# Reading a nanobody interface on a ribonuclease P protein, one swap at a time

The starting design is a nanobody, a single antibody domain of 114 residues, that sits on a mostly helical face of its target. The target is the ribonuclease P protein component from an Acidobacteriota bacterium, a protein that assists the enzyme's RNA in maturing transfer RNA. The structures here are computed, not measured, and the effect of each sequence change is likewise inferred from how a structure prediction model scores the interface.

Target sequence: MRRRADFQRVYREGRKAVGRFVVVFAQTGEIGVRIGITASRRIGGAVVRNRARRRIRALVRQMEGTLANLHGEVVVNVRRGCAEAPWDLLVRDFAECLAKAVGRRGSPGG

Starting nanobody sequence: QVQLVESGGGLVQAGGSLRLSCAASGSISNIPIVGWYRQAPGKQRELVAAILLDGPANYADSVKGRFTLSRDNAKNTVYLQMNSLKPEDTAVYYCNVFRNRHYWGQGTQVTVSS

Here is the predicted structure of the unmutated complex.
């Protein structure tokens, strides 16, 4: 999922979770998973935006087993600081946002 | 470093159940992803189930409704309850956590006979 129209549909209809370094939008959809990554010019210049995208792509790749079974669309909007965030913090931030966006219904027990 | 030790595998007839356990060295309460993978002979390793933090478990389509993933943070243990087992579930099952990278156990064999 890389086209602007696809992103706008997920923004309108999906669940949203705002983290420190990312915003994750997710919507249940057809079989398979589609993942888009966006970086606005507001977060920095081209080098900063490309670094942030590369870091999110690397994280998505490491989580691909988990993501492949979500069956839907996910858009990750990078925020200021994503390019420089300590890796452990970025992973936790993304995982929290993803968990919230893909279907948390109240708190699961412990 | 996280060390993981699986247990609970074995031989079971089709339709039967097994419960796998994975004991972790140290706390798992803040690990973003914990779960189970499996690898059948001649096949690629595949995800069976995973939990993102305090979110719902995510399952491979082939095991949905039959397998249940849970974790007990106080015991630093991850469980996989496997019901209605089929011969195609035969594989080595690996406990997995993802913190900054993937950490793997040594695996436990599950064999489902017809």
């Amino acid at each position: 999922m890389r086209r602007r129209a696809d992103f706008q549909r997920v923004y309108r209809e999906g669940r949203k979770a705002v983290g420190r370094f990312v915003v994750v939008f997710a919507q249940t959809g057809e079989i398979g998973v589609r993942i888009g990554i966006t970086a606005s010019r507001r977060i920095g210049g081209a080098v900063v935006r490309n670094r942030a995208r590369r870091r999110i792509r690397a994280l998505v790749r490491q989580m691909e087993g988990t993501l492949a079974n979500l069956h839907g669309e996910v858009v990750v909007n990078v925020r200021r600081g994503c390019a420089e965030a300590p890796w452990d913090l970025l992973v936790r931030d993304f995982a929290e946002c993803l968990a919230k966006a893909v279907g948390r219904r109240g708190s699961p027990g412990g | 470093q996280v060390q993981l030790v699986e247990s609970g595998g074995g031989l079971v007839q089709a339709g039967g159940s097994l419960r796998l356990s994975c004991a972790a060295s140290g706390s798992i309460s803040n690990i973003p992803i914990v779960g189970w993978y499996r690898q059948a002979p001649g096949k690629q390793r595949e995800l069976v189930a995973a939990i993102l933090l305090d979110g719902p478990a995510n399952y491979a389509d082939s095991v949905k409704g039959r397998f249940t993933l849970s974790r007990d943070n106080a015991k630093n243990t991850v469980y996989l309850q496997m019901n209605s087992l089929k011969p195609e579930d035969t594989a080595v099952y690996y406990c997995n956590v993802f913190r900054n990278r993937h950490y793997w156990g040594q695996g436990t064999q599950v064999t489902v006979s017809s």

Residues are numbered sequentially along each chain. Three binder loops, CDR1 to CDR3, make most of the contacts. From CDR3, binder Phe98 lies among target Leu59, Gln62, Met63 and Val91, while the side chain of binder His102 hydrogen-bonds to the backbone of target Gln62 and the backbone of binder Asn100 hydrogen-bonds to target Trp87. From CDR1, binder Pro32 rests against target Val91 and Arg92, and binder Ile33 against target Met63. From CDR2, binder Leu52 and Leu53 cover target Thr66, Ala95, Glu96 and Leu98, and the side chain of binder Asn58 hydrogen-bonds to the backbone of target Thr66. This design is the first template; a candidate replaces it only when the prediction improves.

## 1. Ala50Asp + Asn58Tyr

What happens when two neighboring CDR2 positions become an acid and a large aromatic? The candidate Ala50Asp + Asn58Tyr is predicted to destabilize the complex. Binder Ala50 makes only a slight contact with target Thr66; Asp50 hydrogen-bonds to that residue and packs against it. Binder Asn58 gives up its hydrogen bond to the Thr66 backbone and its packing on target Asn69, and Tyr58 leans on target Leu70 instead. The lost hydrogen bond may contribute, but the two swaps cannot be separated. The template stays as it was.

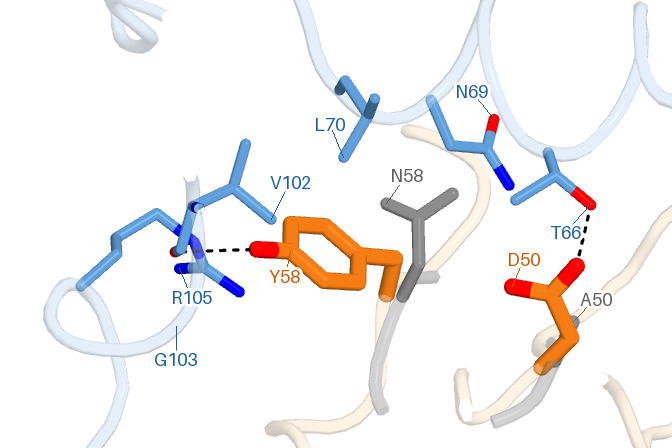
Close-up of Asn58Tyr and Ala50Asp, with target residues Thr66, Asn69, Leu70, Val102, Gly103 and Arg105; the old side chain is gray, the new one orange and the target blue. These views use one predicted model apiece and draw its polar contacts as dashes; the description keeps to bonds found in a majority of the models.

## 2. Gly55Arg

Can a long, charged side chain find a use where CDR2 has only a glycine? With Gly55Arg, the complex is predicted to be more stable, and the swap joins the template. Binder Gly55 hardly meets target Ala99, whereas Arg55 packs against both Ala99 and Val102. Nearby, binder Pro32 shifts from target Val91 and Arg92 to Ala95, and binder Ile33 adds Thr66 while Leu52 loses it. A likely reason for the gain is size: arginine covers target surface that glycine, with no side chain, leaves open.

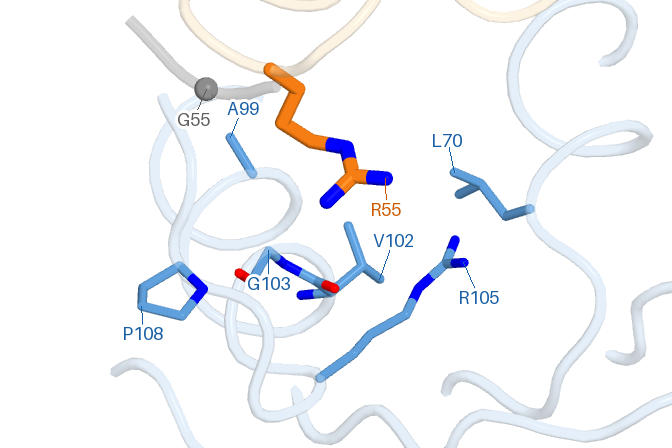
Close-up of Gly55Arg, with target residues Leu70, Ala99, Val102, Gly103, Arg105 and Pro108.

## 3. Leu53Val + Phe98Ser

How much do two greasy contacts matter if both shrink at once? The candidate Leu53Val + Phe98Ser is predicted to destabilize the complex by a large margin. In CDR2, binder Leu53 touches target Ala95, Glu96 and Ala99, and the shorter Val53 loses Ala99. In CDR3, binder Phe98 gives up its packing on target Leu59, Gln62, Met63 and Val91, leaving Ser98 with one hydrogen bond to Gln62. That small polar side chain probably cannot replace the buried aromatic surface, although the pair does not show how the loss divides. The template is unchanged.

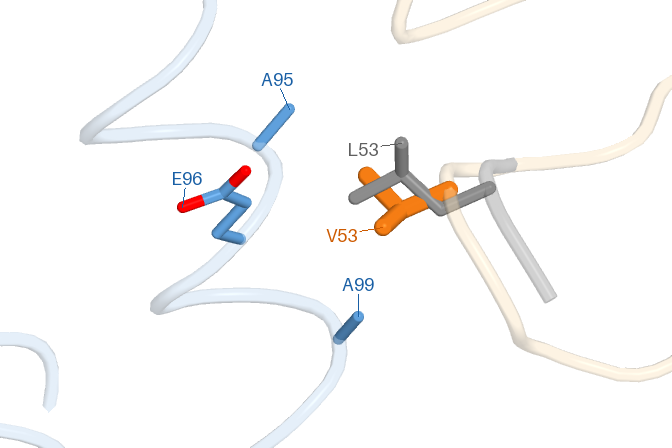
Close-up of Leu53Val, with target residues Ala95, Glu96 and Ala99.

## 4. Asp54Glu + His102Asn

Does the hydrogen bond to target Gln62 need a histidine, and does a longer acid at position 54 reach anything? For Asp54Glu + His102Asn, the predicted stability of the complex hardly moves. Binder residue 54, in CDR2, has no steady target contact as either acid. Asn102, in CDR3, keeps the side-chain hydrogen bond to the Gln62 backbone that His102 makes. Both residues are polar and able to hydrogen-bond, which plausibly explains the even result. With no gain, neither swap is kept.

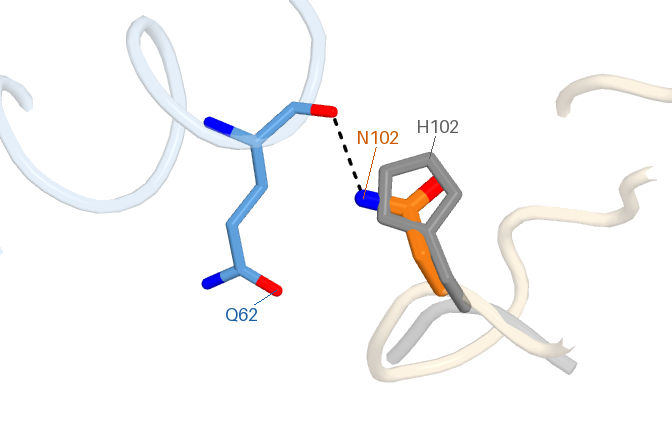
Close-up of His102Asn, with target residue Gln62.

## 5. Leu52Met + Phe98His

Will the interface accept a flexible methionine in CDR2 together with a more polar ring in CDR3? Leu52Met + Phe98His is predicted to destabilize the complex strongly. Binder Met52 still packs on target Leu98 and Ala99, exchanging Ala95 for Thr66. Binder His98 gains a hydrogen bond to target Gln62 and keeps packing on Gln62 and Val91, but loses Leu59 and Met63. The polar ring may suit those nonpolar neighbors poorly, though this pair alone cannot say which swap does the harm. The template stands.

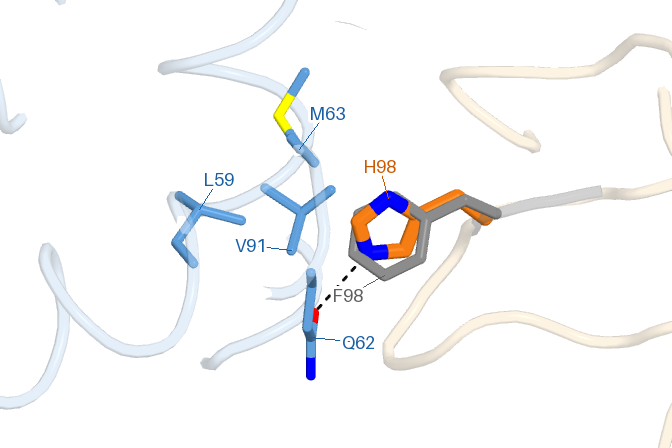
Close-up of Phe98His, with target residues Leu59, Gln62, Met63 and Val91.

## 6. Phe98His

What does the histidine do by itself, with binder Leu52 left in place? Alone, Phe98His is still predicted to destabilize the complex by a large amount, so this swap is enough to cause a severe loss. The contacts at position 98 change as before: packing on target Leu59 and Met63 disappears, and a hydrogen bond to Gln62 appears. Histidine is more polar than phenylalanine, and the new hydrogen bond apparently does not repay the lost nonpolar contact. Phe98 remains in the template.

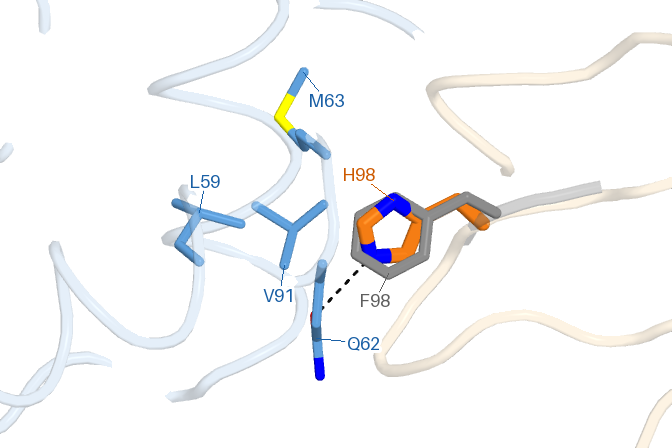
Close-up of Phe98His as a single swap, with target residues Leu59, Gln62, Met63 and Val91.

## 7. Ala50Ser + Asn58Leu

What if positions 50 and 58 change again, this time to a small hydroxyl and a medium-sized greasy side chain? Ala50Ser + Asn58Leu is predicted to stabilize the complex, and both swaps enter the template. Binder Ser50 forms a hydrogen bond to target Thr66, which Ala50 cannot do through its side chain. Binder Leu58 moves from target Asn69 to Leu70, placing one nonpolar side chain against another. That match is a plausible source of the gain, but the swaps arrive together and their shares are unknown.

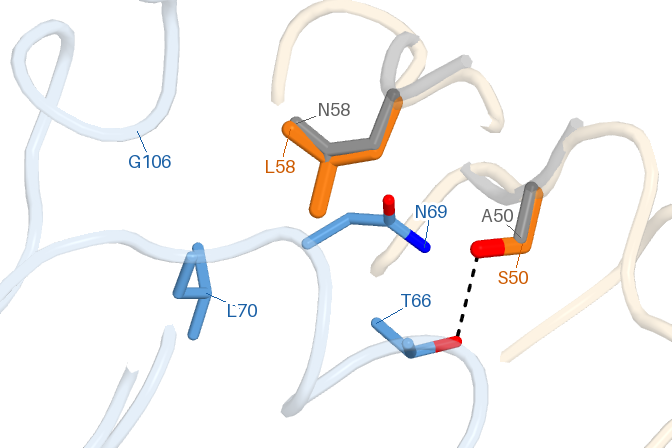
Close-up of Asn58Leu and Ala50Ser, with target residues Thr66, Asn69, Leu70 and Gly106.

## 8. Arg55Gln + Phe98Trp

Could a shorter polar side chain at 55 and a larger aromatic at 98 do better? The prediction for Arg55Gln + Phe98Trp is a less stable complex. Binder Arg55 packs on target Ala99 and Val102 and hydrogen-bonds to the Arg104 backbone; Gln55 keeps only Ala99, with a hydrogen bond to its backbone. Binder Trp98 retains every target contact of Phe98 and adds a hydrogen bond to Gln62. The shorter reach of Gln55 may cost something, but a fault with the bulkier Trp98 cannot be excluded. The template keeps Arg55 and Phe98.

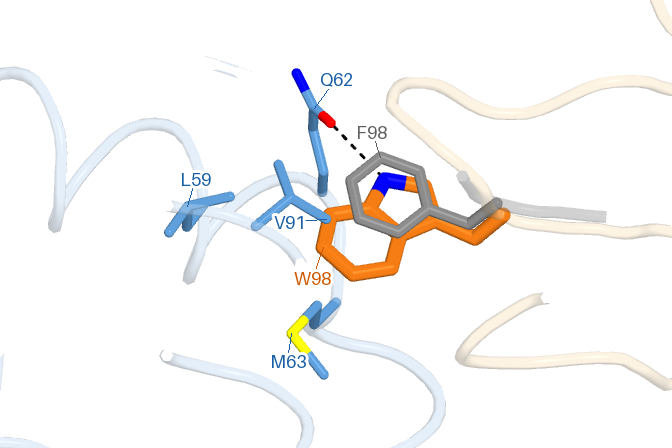
Close-up of Phe98Trp, with target residues Leu59, Gln62, Met63 and Val91.

## 9. Arg99Lys + Asn100Trp

Is there room for a big aromatic at the tip of CDR3, beside a swap of one positive charge for another? Arg99Lys + Asn100Trp is predicted to leave the stability of the complex about where it was. Binder residue 99 only grazes target Val91 in either form. Binder Trp100 keeps the backbone hydrogen bond to target Trp87 and adds packing on Asp88. The added surface brings no visible benefit, perhaps because an acidic residue is a poor partner for a greasy ring. The template does not change.

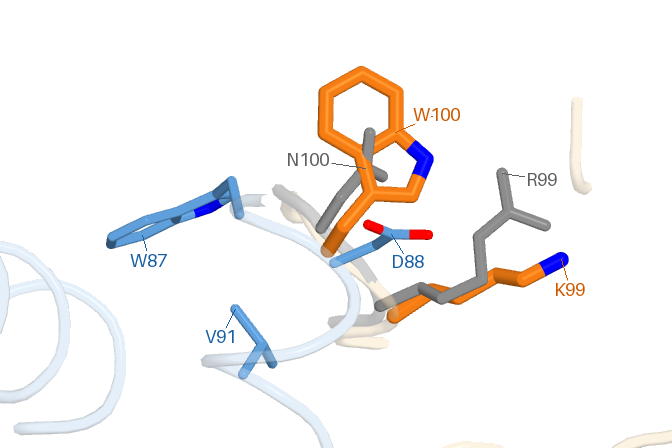
Close-up of Asn100Trp and Arg99Lys, with target residues Trp87, Asp88 and Val91.

## 10. Pro32His + Asn100Leu

Do more contacts mean a better interface? Pro32His + Asn100Leu tests this, and it is predicted to destabilize the complex greatly. Binder His32 touches target Val91, Arg92 and Ala95, where Pro32 touches only Ala95. Binder Leu100 packs on target Trp87, Asp88 and Val91, but the backbone hydrogen bond to Trp87 is gone. So is one from the backbone of binder Asn30 to target Arg92. Those lost hydrogen bonds may outweigh the added packing, with blame between the swaps unresolved. Neither is adopted.

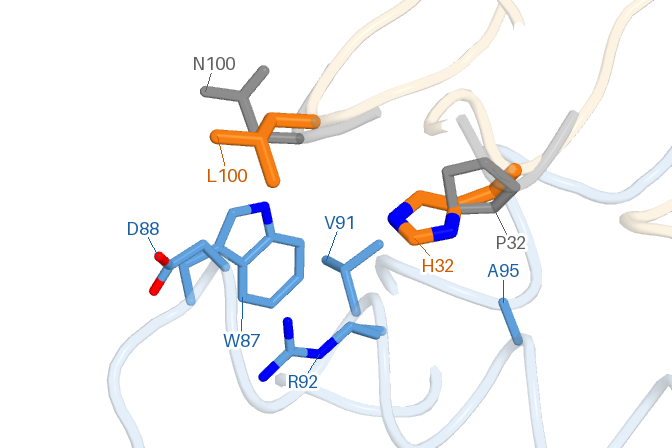
Close-up of Asn100Leu and Pro32His, with target residues Trp87, Asp88, Val91, Arg92 and Ala95.

## 11. Leu53Ile + Phe98Ile

Can branched isoleucine stand in at two greasy positions together? Leu53Ile + Phe98Ile is predicted to destabilize the complex. Binder Ile53 keeps all of Leu53's partners: target Ala95, Glu96 and Ala99. Binder Ile98 holds on to Gln62 and Met63 but loses Leu59 and Val91, and binder Ile33 loses Thr66. The smaller footprint at position 98 is one possible reason, still to be separated from the change at 53. The template stays put.

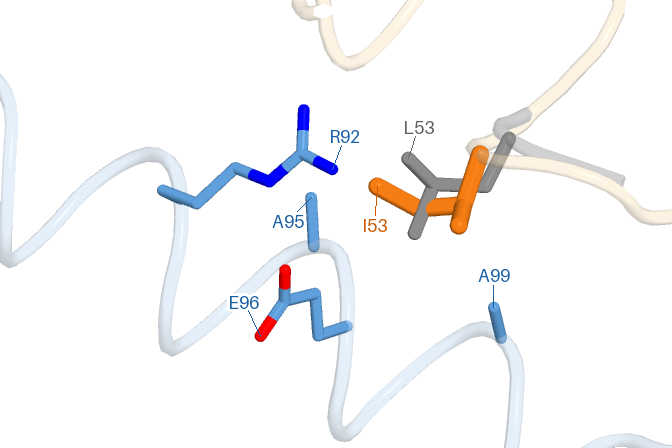
Close-up of Leu53Ile, with target residues Arg92, Ala95, Glu96 and Ala99.

## 12. Ile31Asp + Ile33Phe

How does CDR1 respond to a new negative charge and a larger ring? The candidate Ile31Asp + Ile33Phe comes out as predicted to destabilize the complex. Binder residue 31 makes only a marginal contact with target Arg92 before and after. Binder Phe33 keeps Ile33's packing on target Met63 and Thr66 and adds Ala95. On paper nothing is lost, so the contacts do not explain the result. Both isoleucines stay in the template.

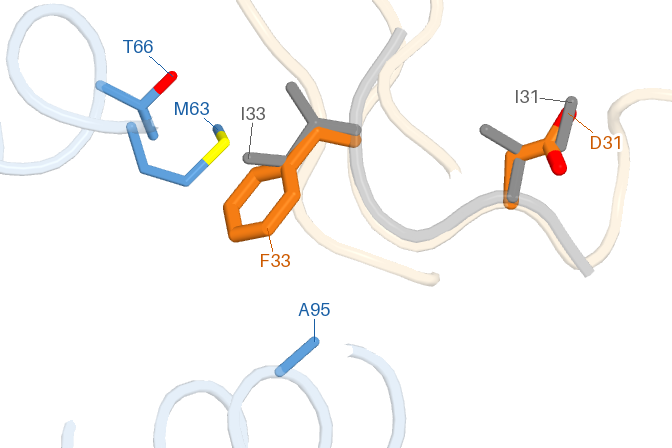
Close-up of Ile33Phe and Ile31Asp, with target residues Met63, Thr66 and Ala95.

## 13. Phe98Ile

Is isoleucine at 98 harmful when binder Leu53 is left alone? Phe98Ile by itself is predicted to be nearly neutral for the stability of the complex. Binder Ile98 packs on target Gln62 and Met63 and again gives up Leu59 and Val91. Isoleucine is smaller than phenylalanine but still nonpolar, which may be why it is tolerated. The comparison shifts suspicion for the eleventh candidate's loss toward Leu53Ile, or toward the two swaps acting together. Phe98 is retained.

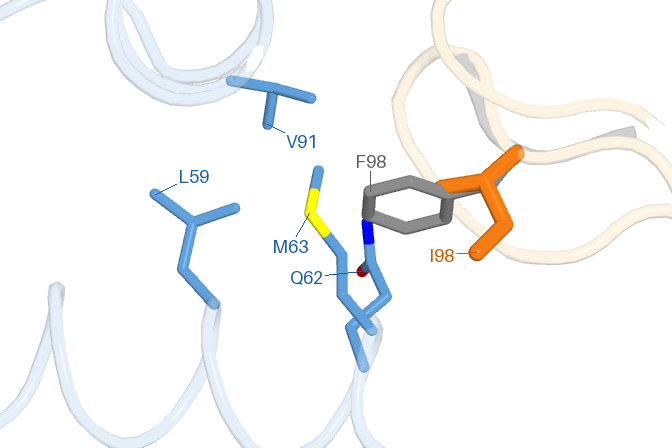
Close-up of Phe98Ile, with target residues Leu59, Gln62, Met63 and Val91.

## 14. Pro32Val + His102Asn

What does a compact greasy side chain do at position 32, paired with the asparagine already seen at 102? Pro32Val + His102Asn is predicted to stabilize the complex, and the template takes up both. Binder Val32 packs on target Ala95, just as Pro32 does. Binder Asn102 keeps the side-chain hydrogen bond to the Gln62 backbone but loses His102's packing on Gln62. Binder Leu47 gains target Asn69, while the hydrogen bond from Asn30 to Arg92 is lost. These contacts give no clear reason for the gain, nor do they divide the credit.

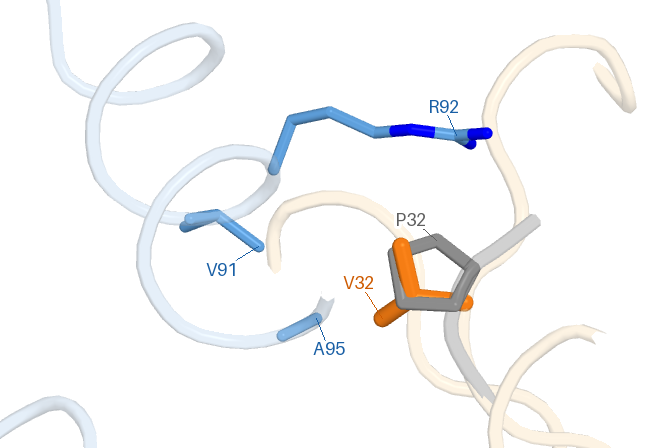
Close-up of Pro32Val, with target residues Val91, Arg92 and Ala95.

## 15. Arg99Gln

Does the positive charge at binder position 99 matter? Removing it with Arg99Gln is predicted to make little difference to the stability of the complex. Arg99 only brushes target Asp88 and Val91, and Gln99 only brushes Val91. With so little contact to lose, a small effect is unsurprising. The template keeps its arginine.

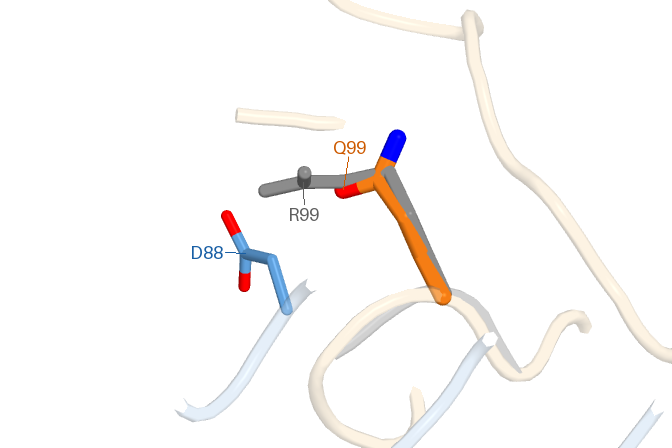
Close-up of Arg99Gln, with target residue Asp88.

## 16. Arg55Pro + Arg101Gly

Does the interface still depend on the arginine gained at 55? With Arg55Pro + Arg101Gly, the complex is predicted to be about as stable as before. Binder Arg55 packs on target Ala99, Val102 and Gly103; Pro55 merely grazes Arg104. Binder residue 101 barely meets Gln62 in either form. Elsewhere, binder Val32 gains Val91, Leu52 gains Ala95 and Leu53 gains Arg105, which may offset the loss. The template is kept.

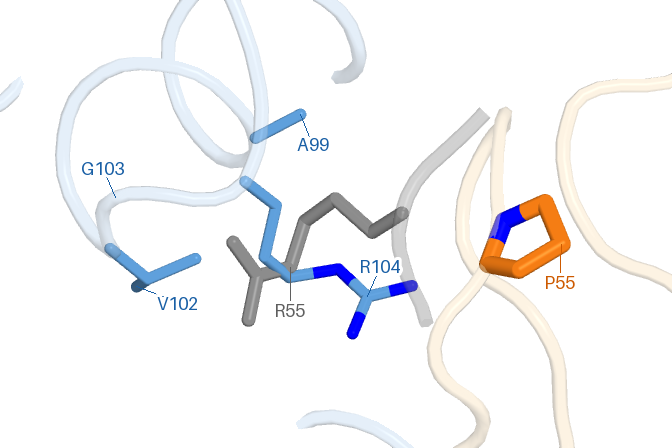
Close-up of Arg55Pro, with target residues Ala99, Val102, Gly103 and Arg104.

## The best design and what this target wants

The best design is therefore the template carrying Gly55Arg, Ala50Ser, Asn58Leu, Pro32Val and His102Asn. Compared with the starting design, it is predicted to stabilize the complex by a large margin.

Final nanobody sequence: QVQLVESGGGLVQAGGSLRLSCAASGSISNIVIVGWYRQAPGKQRELVASILLDRPALYADSVKGRFTLSRDNAKNTVYLQMNSLKPEDTAVYYCNVFRNRNYWGQGTQVTVSS

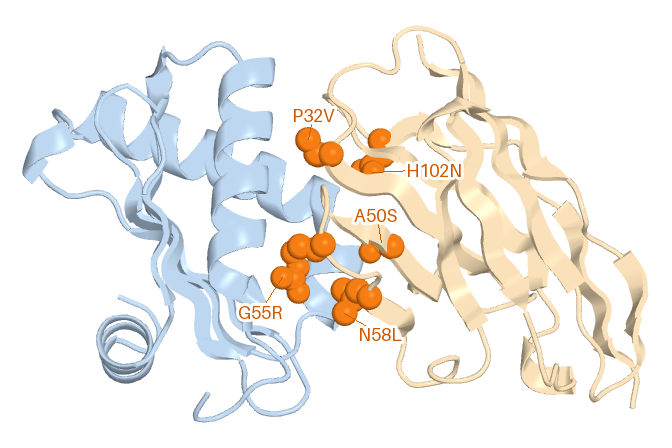
The whole final complex, with the target pale blue, the binder pale orange and the side chains that differ from the start shown as orange spheres.

The predictions favor a binder that keeps a nonpolar side chain at position 98, facing target Leu59, Met63 and Val91. Phenylalanine serves well and isoleucine nearly matches it, but histidine is costly even alone; serine and tryptophan appear only in losing pairs. Leucine is the safest choice at 53, beside target Ala95, Glu96 and Ala99, since both valine and isoleucine there belong to weaker candidates.

Around target Thr66 and Leu70, the favored pair is serine at 50 with leucine at 58, while aspartate with tyrosine fares worse. At 55, arginine improves on glycine by covering Ala99 and Val102, yet proline's even result, in a pair, suggests it is not indispensable. At 32, valine is favored alongside Asn102, and histidine appears in a poor pair. Position 102 wants a polar side chain that can hydrogen-bond to the Gln62 backbone; histidine and asparagine both do.

At 100, keeping the backbone hydrogen bond to target Trp87 looks wise, as the one candidate that loses it does badly. Position 99 has little influence. Above all, the predictions advise against polar replacements at the greasy center, and against trusting added contacts alone: several candidates gain them without becoming better.